The target is a dinitrogenase iron-molybdenum cofactor biosynthesis domain-containing protein.

Target sequence: MAKKIIIPVENQNGLEAKLAGHFGRAPYFAVIEMEENGELVSLKTVANFDEHFGGRGHAHDNILSEKPDIIIVYGMGPRGLASMAEAGVLVLKAQGNTVQEVLAAFRENKLEVIAEGCDHGHHCH

Starting nanobody, numbered sequentially along the chain: QVQLVESGGALVQPGGSLRLSCAASGFTVSRAWIRWYRQAPGKEREWVAGMNIVTGSPSYEDSVKGRFTISRDDARNTVYLQMNSLKPEDTAVYYCNVAFARSYWGQGTQVTVSS

The predicted pose of the binder on its target:
């Protein structure tokens, strides 16, 4: 069964699109479906609805309507992380500059979880 | 409530084998990103192995490739790390890490490789 991955991007260049620096202010999102064999079933780009209706800081709510399993970003604020956790969405820290590079790192298990809780080797406190 | 309980750590001789287990409750391991980390005394915690959440494909730190195998038993909701050809440099506390919206850690299990 395919998993849905969402990556905030600066443009509509598919796999070559550069990641946006901030999830909530990204002009676009790449919406990717990946099969269990690692192949991409689909890749589409959607505009950030939040900038159209002035709902600043609510991009994460709008993107949750796409029902993602995973979001890959350089960073996300605490309210966004809480919303993703409530929705059961895994948030990973991006490595790489383009969608293609980030997906390669993802396939190699190189990406780290962006977690609200501290666990820098101190998980036991 | 999410809980992870590692077990299987022991004192073994160089060249020996050991299987670590990470029993999970409060979530389903098949829906989570599963990893093993280790931390030797005086060193930073390092990633050892992981299973891709989408493909299930394992990946390993270079120093353990060919010796360690990560696996998952969905019926028992348990993650494993099979460790073969153990070396003194594998001595560490081993931690199970799973992520399902949030990251969860076990308390660790001690592996000591010494003659």
């Amino acid at each position: 069964m395919a998993k849905k991955i969402i990556i905030p991007v600066e443009n509509q260049n598919g796999l070559e699109a550069k990641l946006a620096g901030h999830f909530g202010r990204a002009p676009y999102f790449a919406v990717i479906e990946m099969e269990e064999n690692g192949e991409l079933v689909s890749l589409k780009t959607v505009a950030n609805f939040d900038e159209h209706f002035g709902g600043r800081g609510h991009a994460h709510d709008n993107i949750l309507s796409e029902k993602p399993d995973i979001i890959i970003v350089y960073g996300m604020g605490p309210r966004g992380l809480a919303s993703m956790a409530e929705a059961g969405v895994l948030v990973l820290k991006a490595q790489g500059n383009t969608v293609q590079e980030v997906l390669a790192a993802f396939r190699e298990n190189k990406l780290e979880v962006i977690a609200e809780g501290c666990d820098h080797g101190h998980h036991c406190h | 409530q999410v809980q992870l309980v590692e077990s299987g750590g022991a004192l073994v001789q160089p060249g020996g084998s050991l299987r670590l287990s990470c029993a999970a409750s409060g979530f389903t391991v098949s829906r989570a990103w599963i990893r093993w980390y280790r931390q030797a005394p005086g060193k930073e915690r390092e990633w050892v192995a992981g299973m891709n959440i989408v493909t299930g494909s394992p990946s390993y730190e270079d120093s353990v490739k060919g010796r360690f195998t990560i696996s998952r038993d969905d019926a028992r909701n348990t993650v494993y790390l099979q460790m073969n050809s153990l070396k003194p440099e594998d001595t560490a506390v081993y931690y199970c890490n799973v992520a399902f919206a949030r990251s969860y850690w076990g308390q660790g299990t001690q592996v000591t490789v010494s003659s």

All structures and effects described here are computational predictions, assessed at the binding interface, rather than measurements.

Q: What does A101→Y do in the nanobody's CDR3?

A: It is predicted to be harmful. The alanine rests against the target's helical A85 and nearby G88, whereas the tyrosine variant cannot be placed reliably on the target. A large ring probably lacks room so close to the target's backbone. Alanine stays.

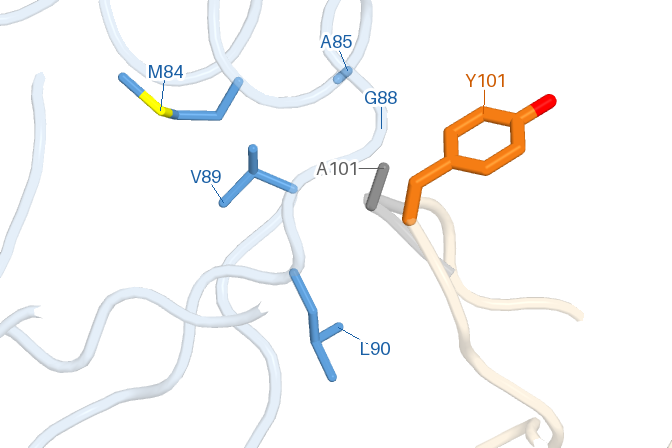
A101→Y near target M84, A85, G88, V89 and L90, with the old side chain gray, the new one orange and target residues blue. Only one of the repeated predictions is pictured each time, with dashes for its possible hydrogen bonds; the discussion ignores those that don't recur across predictions.

Q: What about S57→T in CDR2?

A: This looks harmless, leaving the modelled interface about as good as before. Position 57 loses its backbone hydrogen bond to target N109, and the nanobody's S103 leaves target V113, so neither contact seems essential. With nothing gained, serine is retained.

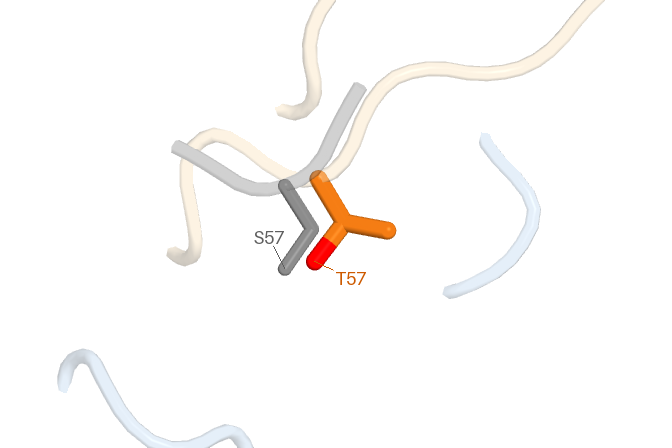
S57→T, with no target residue near enough to show.

Q: How does F100→H in CDR3 fare?

A: The modelled interface improves. Histidine is smaller and more polar than phenylalanine, but both only graze target G88 and L90, so the contacts do not explain the gain. This variant becomes the best design so far.

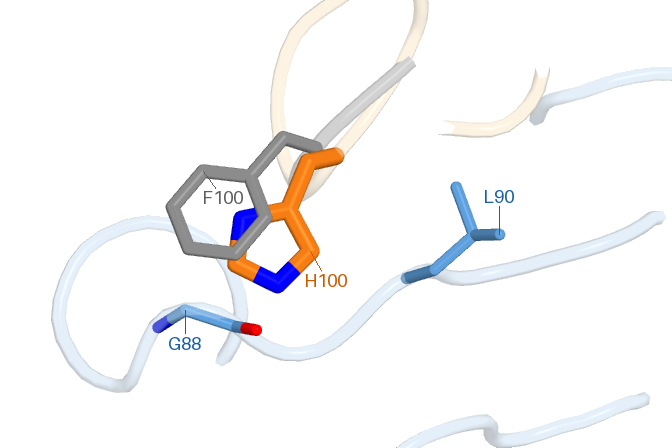
F100→H beside target G88 and L90.

Q: What happens with I53→P in CDR2?

A: The variant is expected to be a much weaker binder. Isoleucine makes a hydrophobic contact with F106 on a target helix, and with proline no dependable binding arrangement emerges. Proline has a shorter reach and constrains the backbone, either of which could spoil the fit. The mutation is dropped.

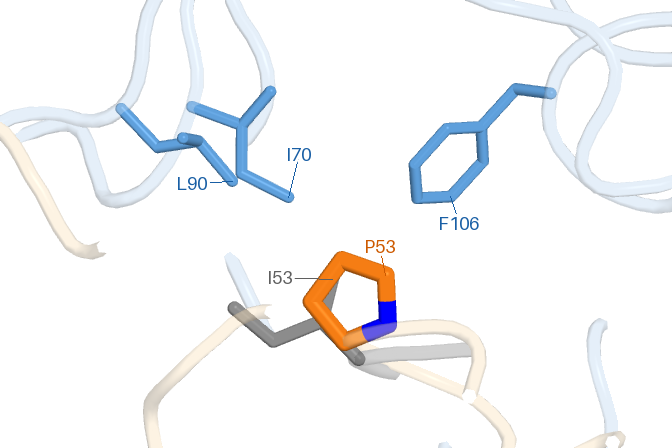
I53→P near target I70, L90 and F106.

Q: How does T55→S affect CDR2's fit?

A: The modelled interface deteriorates. Both residues touch E36 in a target loop, and the nanobody's R102 even gains a contact with target A85 and a salt bridge to E116. Threonine's extra methyl may help shape the loop, but the contacts offer no clear cause. Threonine remains.

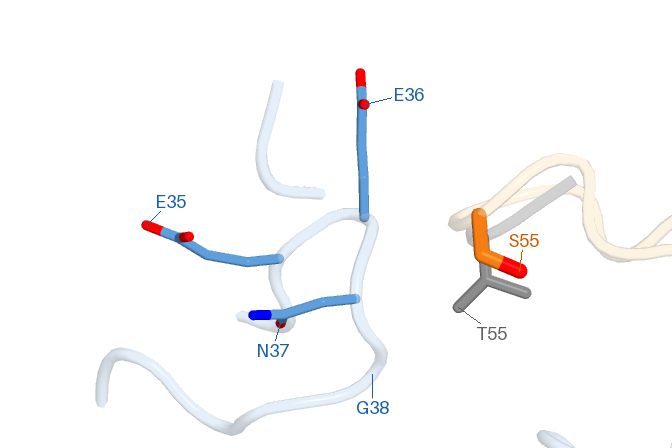
T55→S beside target E35, E36, N37 and G38.

Q: What does S57→G do in the same loop?

A: It is predicted to be helpful. The backbone hydrogen bond to target N109 survives without a side chain. The nanobody's W33 trades target L111 for F106, and its I53 reaches target L90. Glycine's flexibility may let these hydrophobic residues settle better than serine or threonine allows. G57 joins H100 in the best design so far.

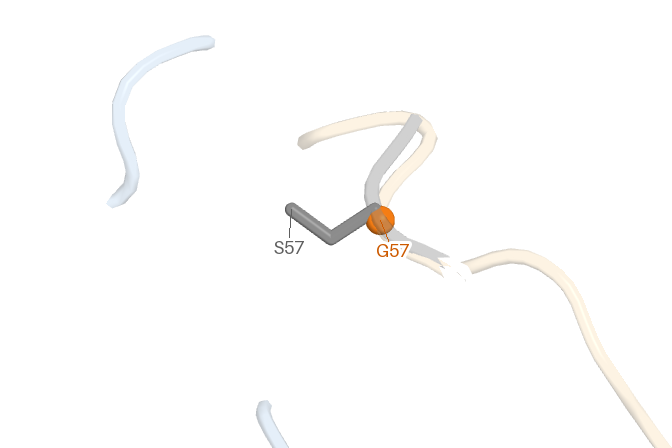
S57→G, with no target residue within drawing range.

Q: And V54→Q, also in CDR2?

A: This mutation is predicted to be very harmful. Valine nestles against target F106 and the strand residues K3 and M34, while the glutamine variant yields no trustworthy complex. A longer side chain with a polar amide probably suits this largely greasy spot poorly. Valine is kept.

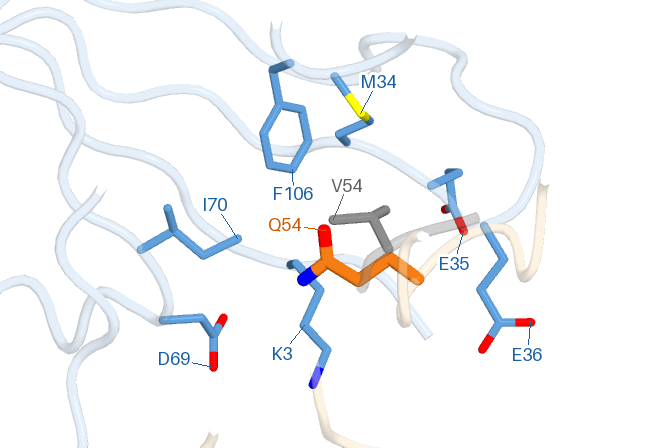
V54→Q, laid onto the earlier design's pose, near target K3, M34, E36, I70 and F106.

Q: What follows from R35→G in CDR1?

A: The modelled interface deteriorates sharply, and the nanobody no longer docks convincingly. Arginine forms a hydrogen bond with the backbone of target L111 and a salt bridge with E112. Glycine can supply neither, which likely removes an anchor on this target loop. The mutation is discarded.

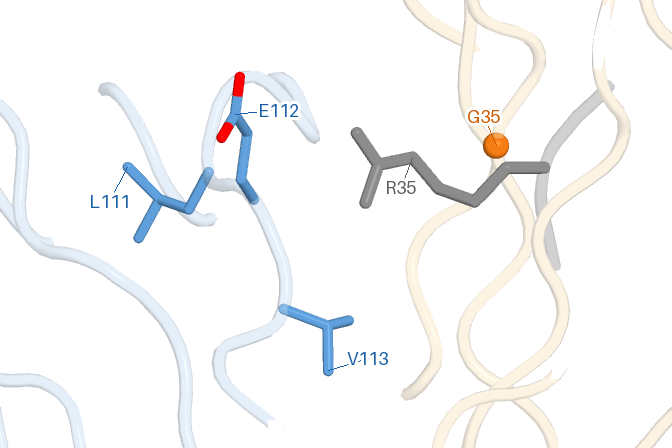
R35→G beside target L111, E112 and V113.

Q: What does R31→G do in CDR1?

A: The result is expected to be a stronger binder. The arginine sits near target K3, another positive charge, so removing it plausibly relieves repulsion. Glycine makes no lasting contact itself, but the nanobody's W33 regains target L111, I53 reaches I70, and A101 meets V89. Hydrogen bonds from nanobody G50, N52 and G57 to target N109 disappear without cancelling the gain. The best design so far now carries G31, G57 and H100.

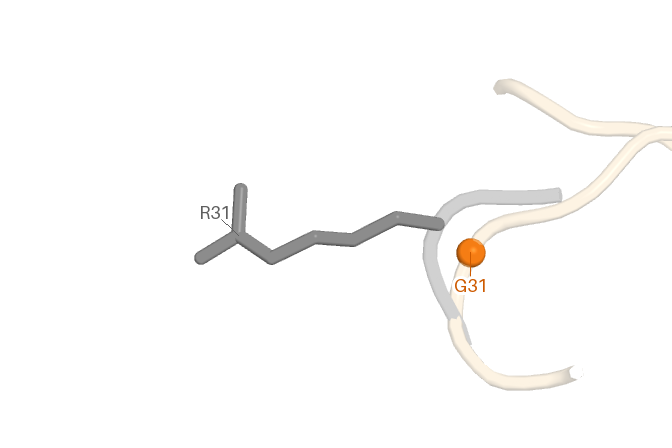
R31→G, with no target residue close enough to appear.

Q: How does A101→G fare in CDR3?

A: The modelled interface becomes much worse. Alanine fits against target A85, G88 and V89, which glycine merely brushes. The nanobody's W33 also loses target F106, N109 and its hydrogen bond to L111, despite new contacts such as W33 with V113 and H100 with G88. Alanine's methyl seems to fill a small space and steady the whole arrangement, so it stays.

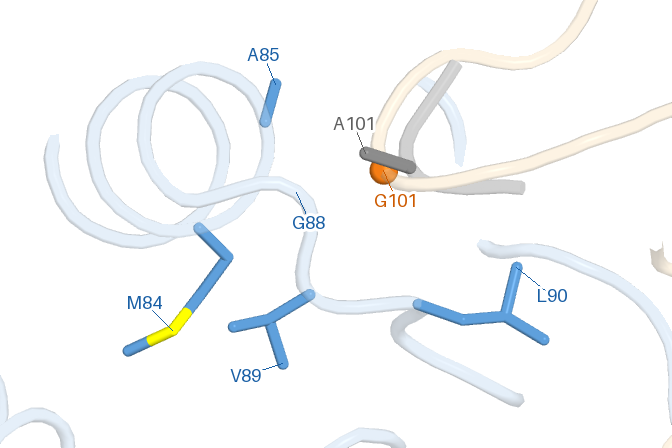
A101→G near target M84, A85, G88, V89 and L90.

Q: What does I53→P do now that G31 and G57 are present?

A: It is again predicted to be very harmful. Proline keeps target L90 and F106 but misses I70. The nanobody's W33 and R35 lose their hydrogen bonds to the target's L111 backbone, and restored bonds to N109 do not compensate. Isoleucine's reach and unconstrained backbone both seem useful, and it is retained.

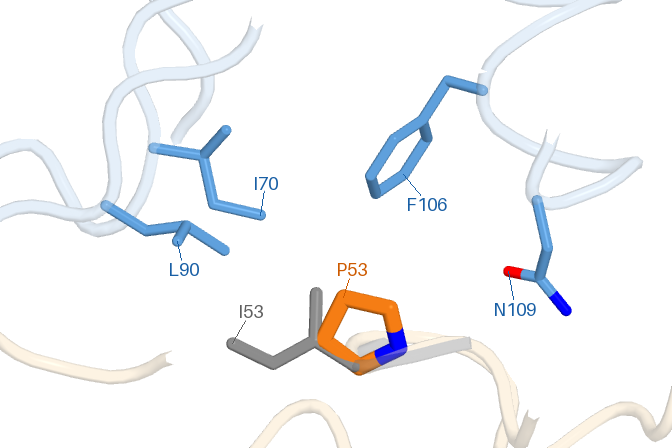
I53→P beside target I70, L90, F106 and N109.

Q: What is the effect of W33→N in CDR1?

A: A far weaker binder is expected. Tryptophan spans target L90, L92, F106, N109 and L111, and also hydrogen-bonds to the L111 backbone. Asparagine reaches only L90. A small polar group apparently cannot replace a broad ring over this mostly hydrophobic surface, so tryptophan remains.

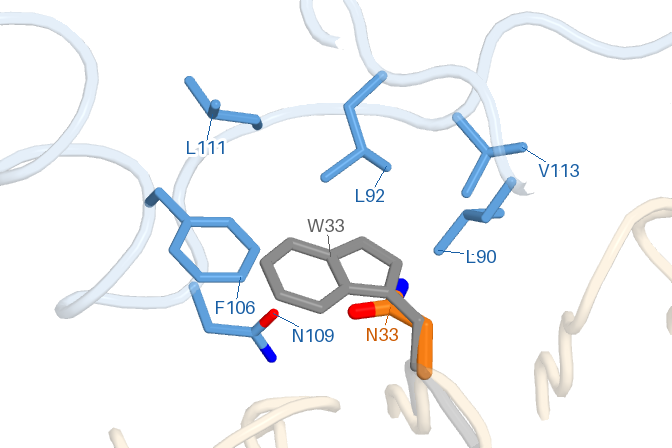
W33→N among target L90, L92, F106, N109, L111 and V113.

Q: What about H100→T in CDR3?

A: The mutation is predicted to be harmless, with no real gain. Both residues only skim target V89 and L90, although the nanobody's A101 loses touch with V89. This marginal position does not appear to need a ring. Histidine stays in the best design so far.

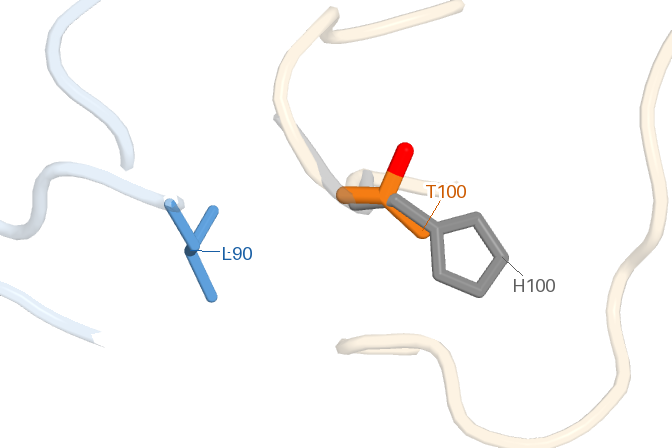
H100→T beside target L90.

Q: How does I53→D fare in CDR2?

A: The modelled interface deteriorates severely. Isoleucine lies against target I70, L90 and F106, whereas the aspartate variant has no reliable placement. Burying a negative charge among those nonpolar side chains would probably be costly. The mutation is set aside.

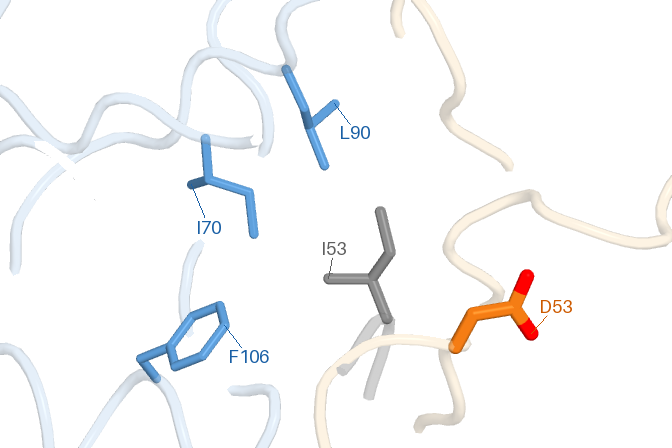
I53→D near target I70, L90 and F106.

Q: What does R35→G do with G31 also in CDR1?

A: Once more it is predicted to be very harmful. Here arginine hydrogen-bonds to the backbones of target N109 and L111, lies along E112 and pairs with its charge. Glycine keeps none of this, and the nanobody's framework Y37 also loses its hydrogen bond to E112. New contacts, including nanobody W47 with target K110, evidently cannot replace that network. Arginine is kept.

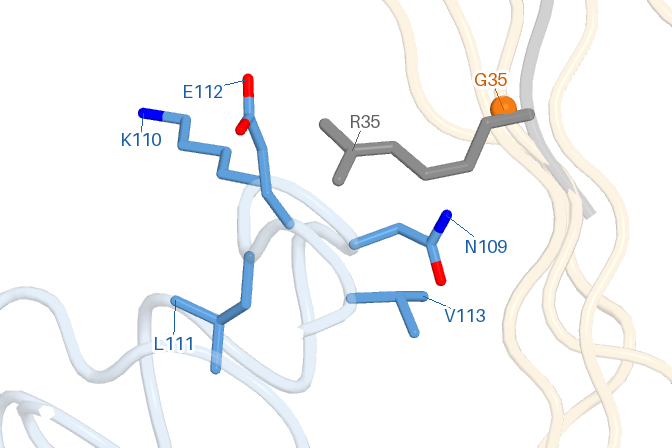
R35→G beside target N109, K110, L111, E112 and V113.

Q: What happens with A101→L in CDR3?

A: The variant is expected to be a much weaker binder and is not adopted. Leucine touches target G88 but loses alanine's contacts with A85 and V89. The nanobody's W33 loses its hydrogen bond to target L111 and I53 leaves I70, although bonds to N109 return. Taken with tyrosine and glycine, this suggests a site with room for a methyl and little more.

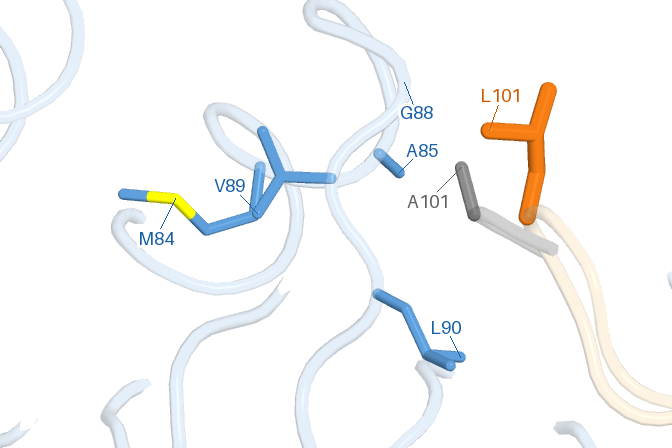
A101→L near target M84, A85, G88, V89 and L90.

Q: Which design comes out best overall?

A: The one combining R31→G, S57→G and F100→H, which has a confidently modelled interface and is predicted to be a much stronger binder than the starting nanobody.

Its sequence is: QVQLVESGGALVQPGGSLRLSCAASGFTVSGAWIRWYRQAPGKEREWVAGMNIVTGGPSYEDSVKGRFTISRDDARNTVYLQMNSLKPEDTAVYYCNVAHARSYWGQGTQVTVSS

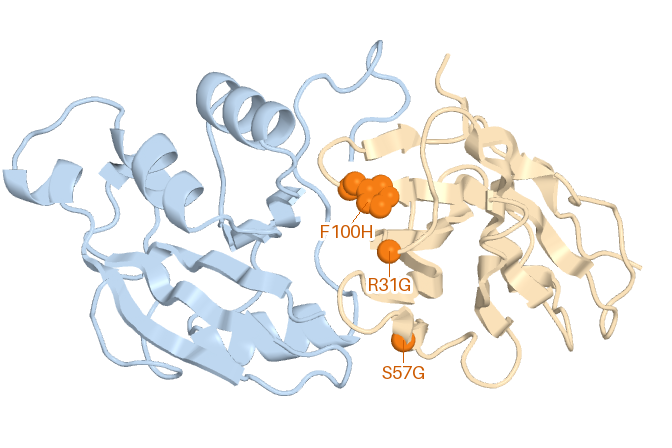
The final complex, with the target pale blue, the nanobody pale orange and the side chains that differ from the start as orange spheres.

Q: What does this target want from a binder?

A: The predictions favor hydrophobic cover for the target's I70, L90, L92, F106 and M34. The nanobody provides it with a broad aromatic ring at W33 and branched, nonpolar side chains at I53 and V54. Beside that patch, they favor a long, positive side chain at R35 to engage target E112 and the neighboring backbone, supported by Y37. Against target A85, G88 and V89, the small methyl of A101 does best.

At the nanobody's margins, the predictions prefer glycine at 31 and 57, threonine over serine at 55, and histidine over phenylalanine at 100, where threonine does about as well as histidine. They argue against positive charge at 31 near target K3, proline or aspartate at 53, polar replacements at 33 and 54, removing R35, and either enlarging or shrinking A101. Extra hydrogen bonds to target N109 do not make up for disturbing these central contacts.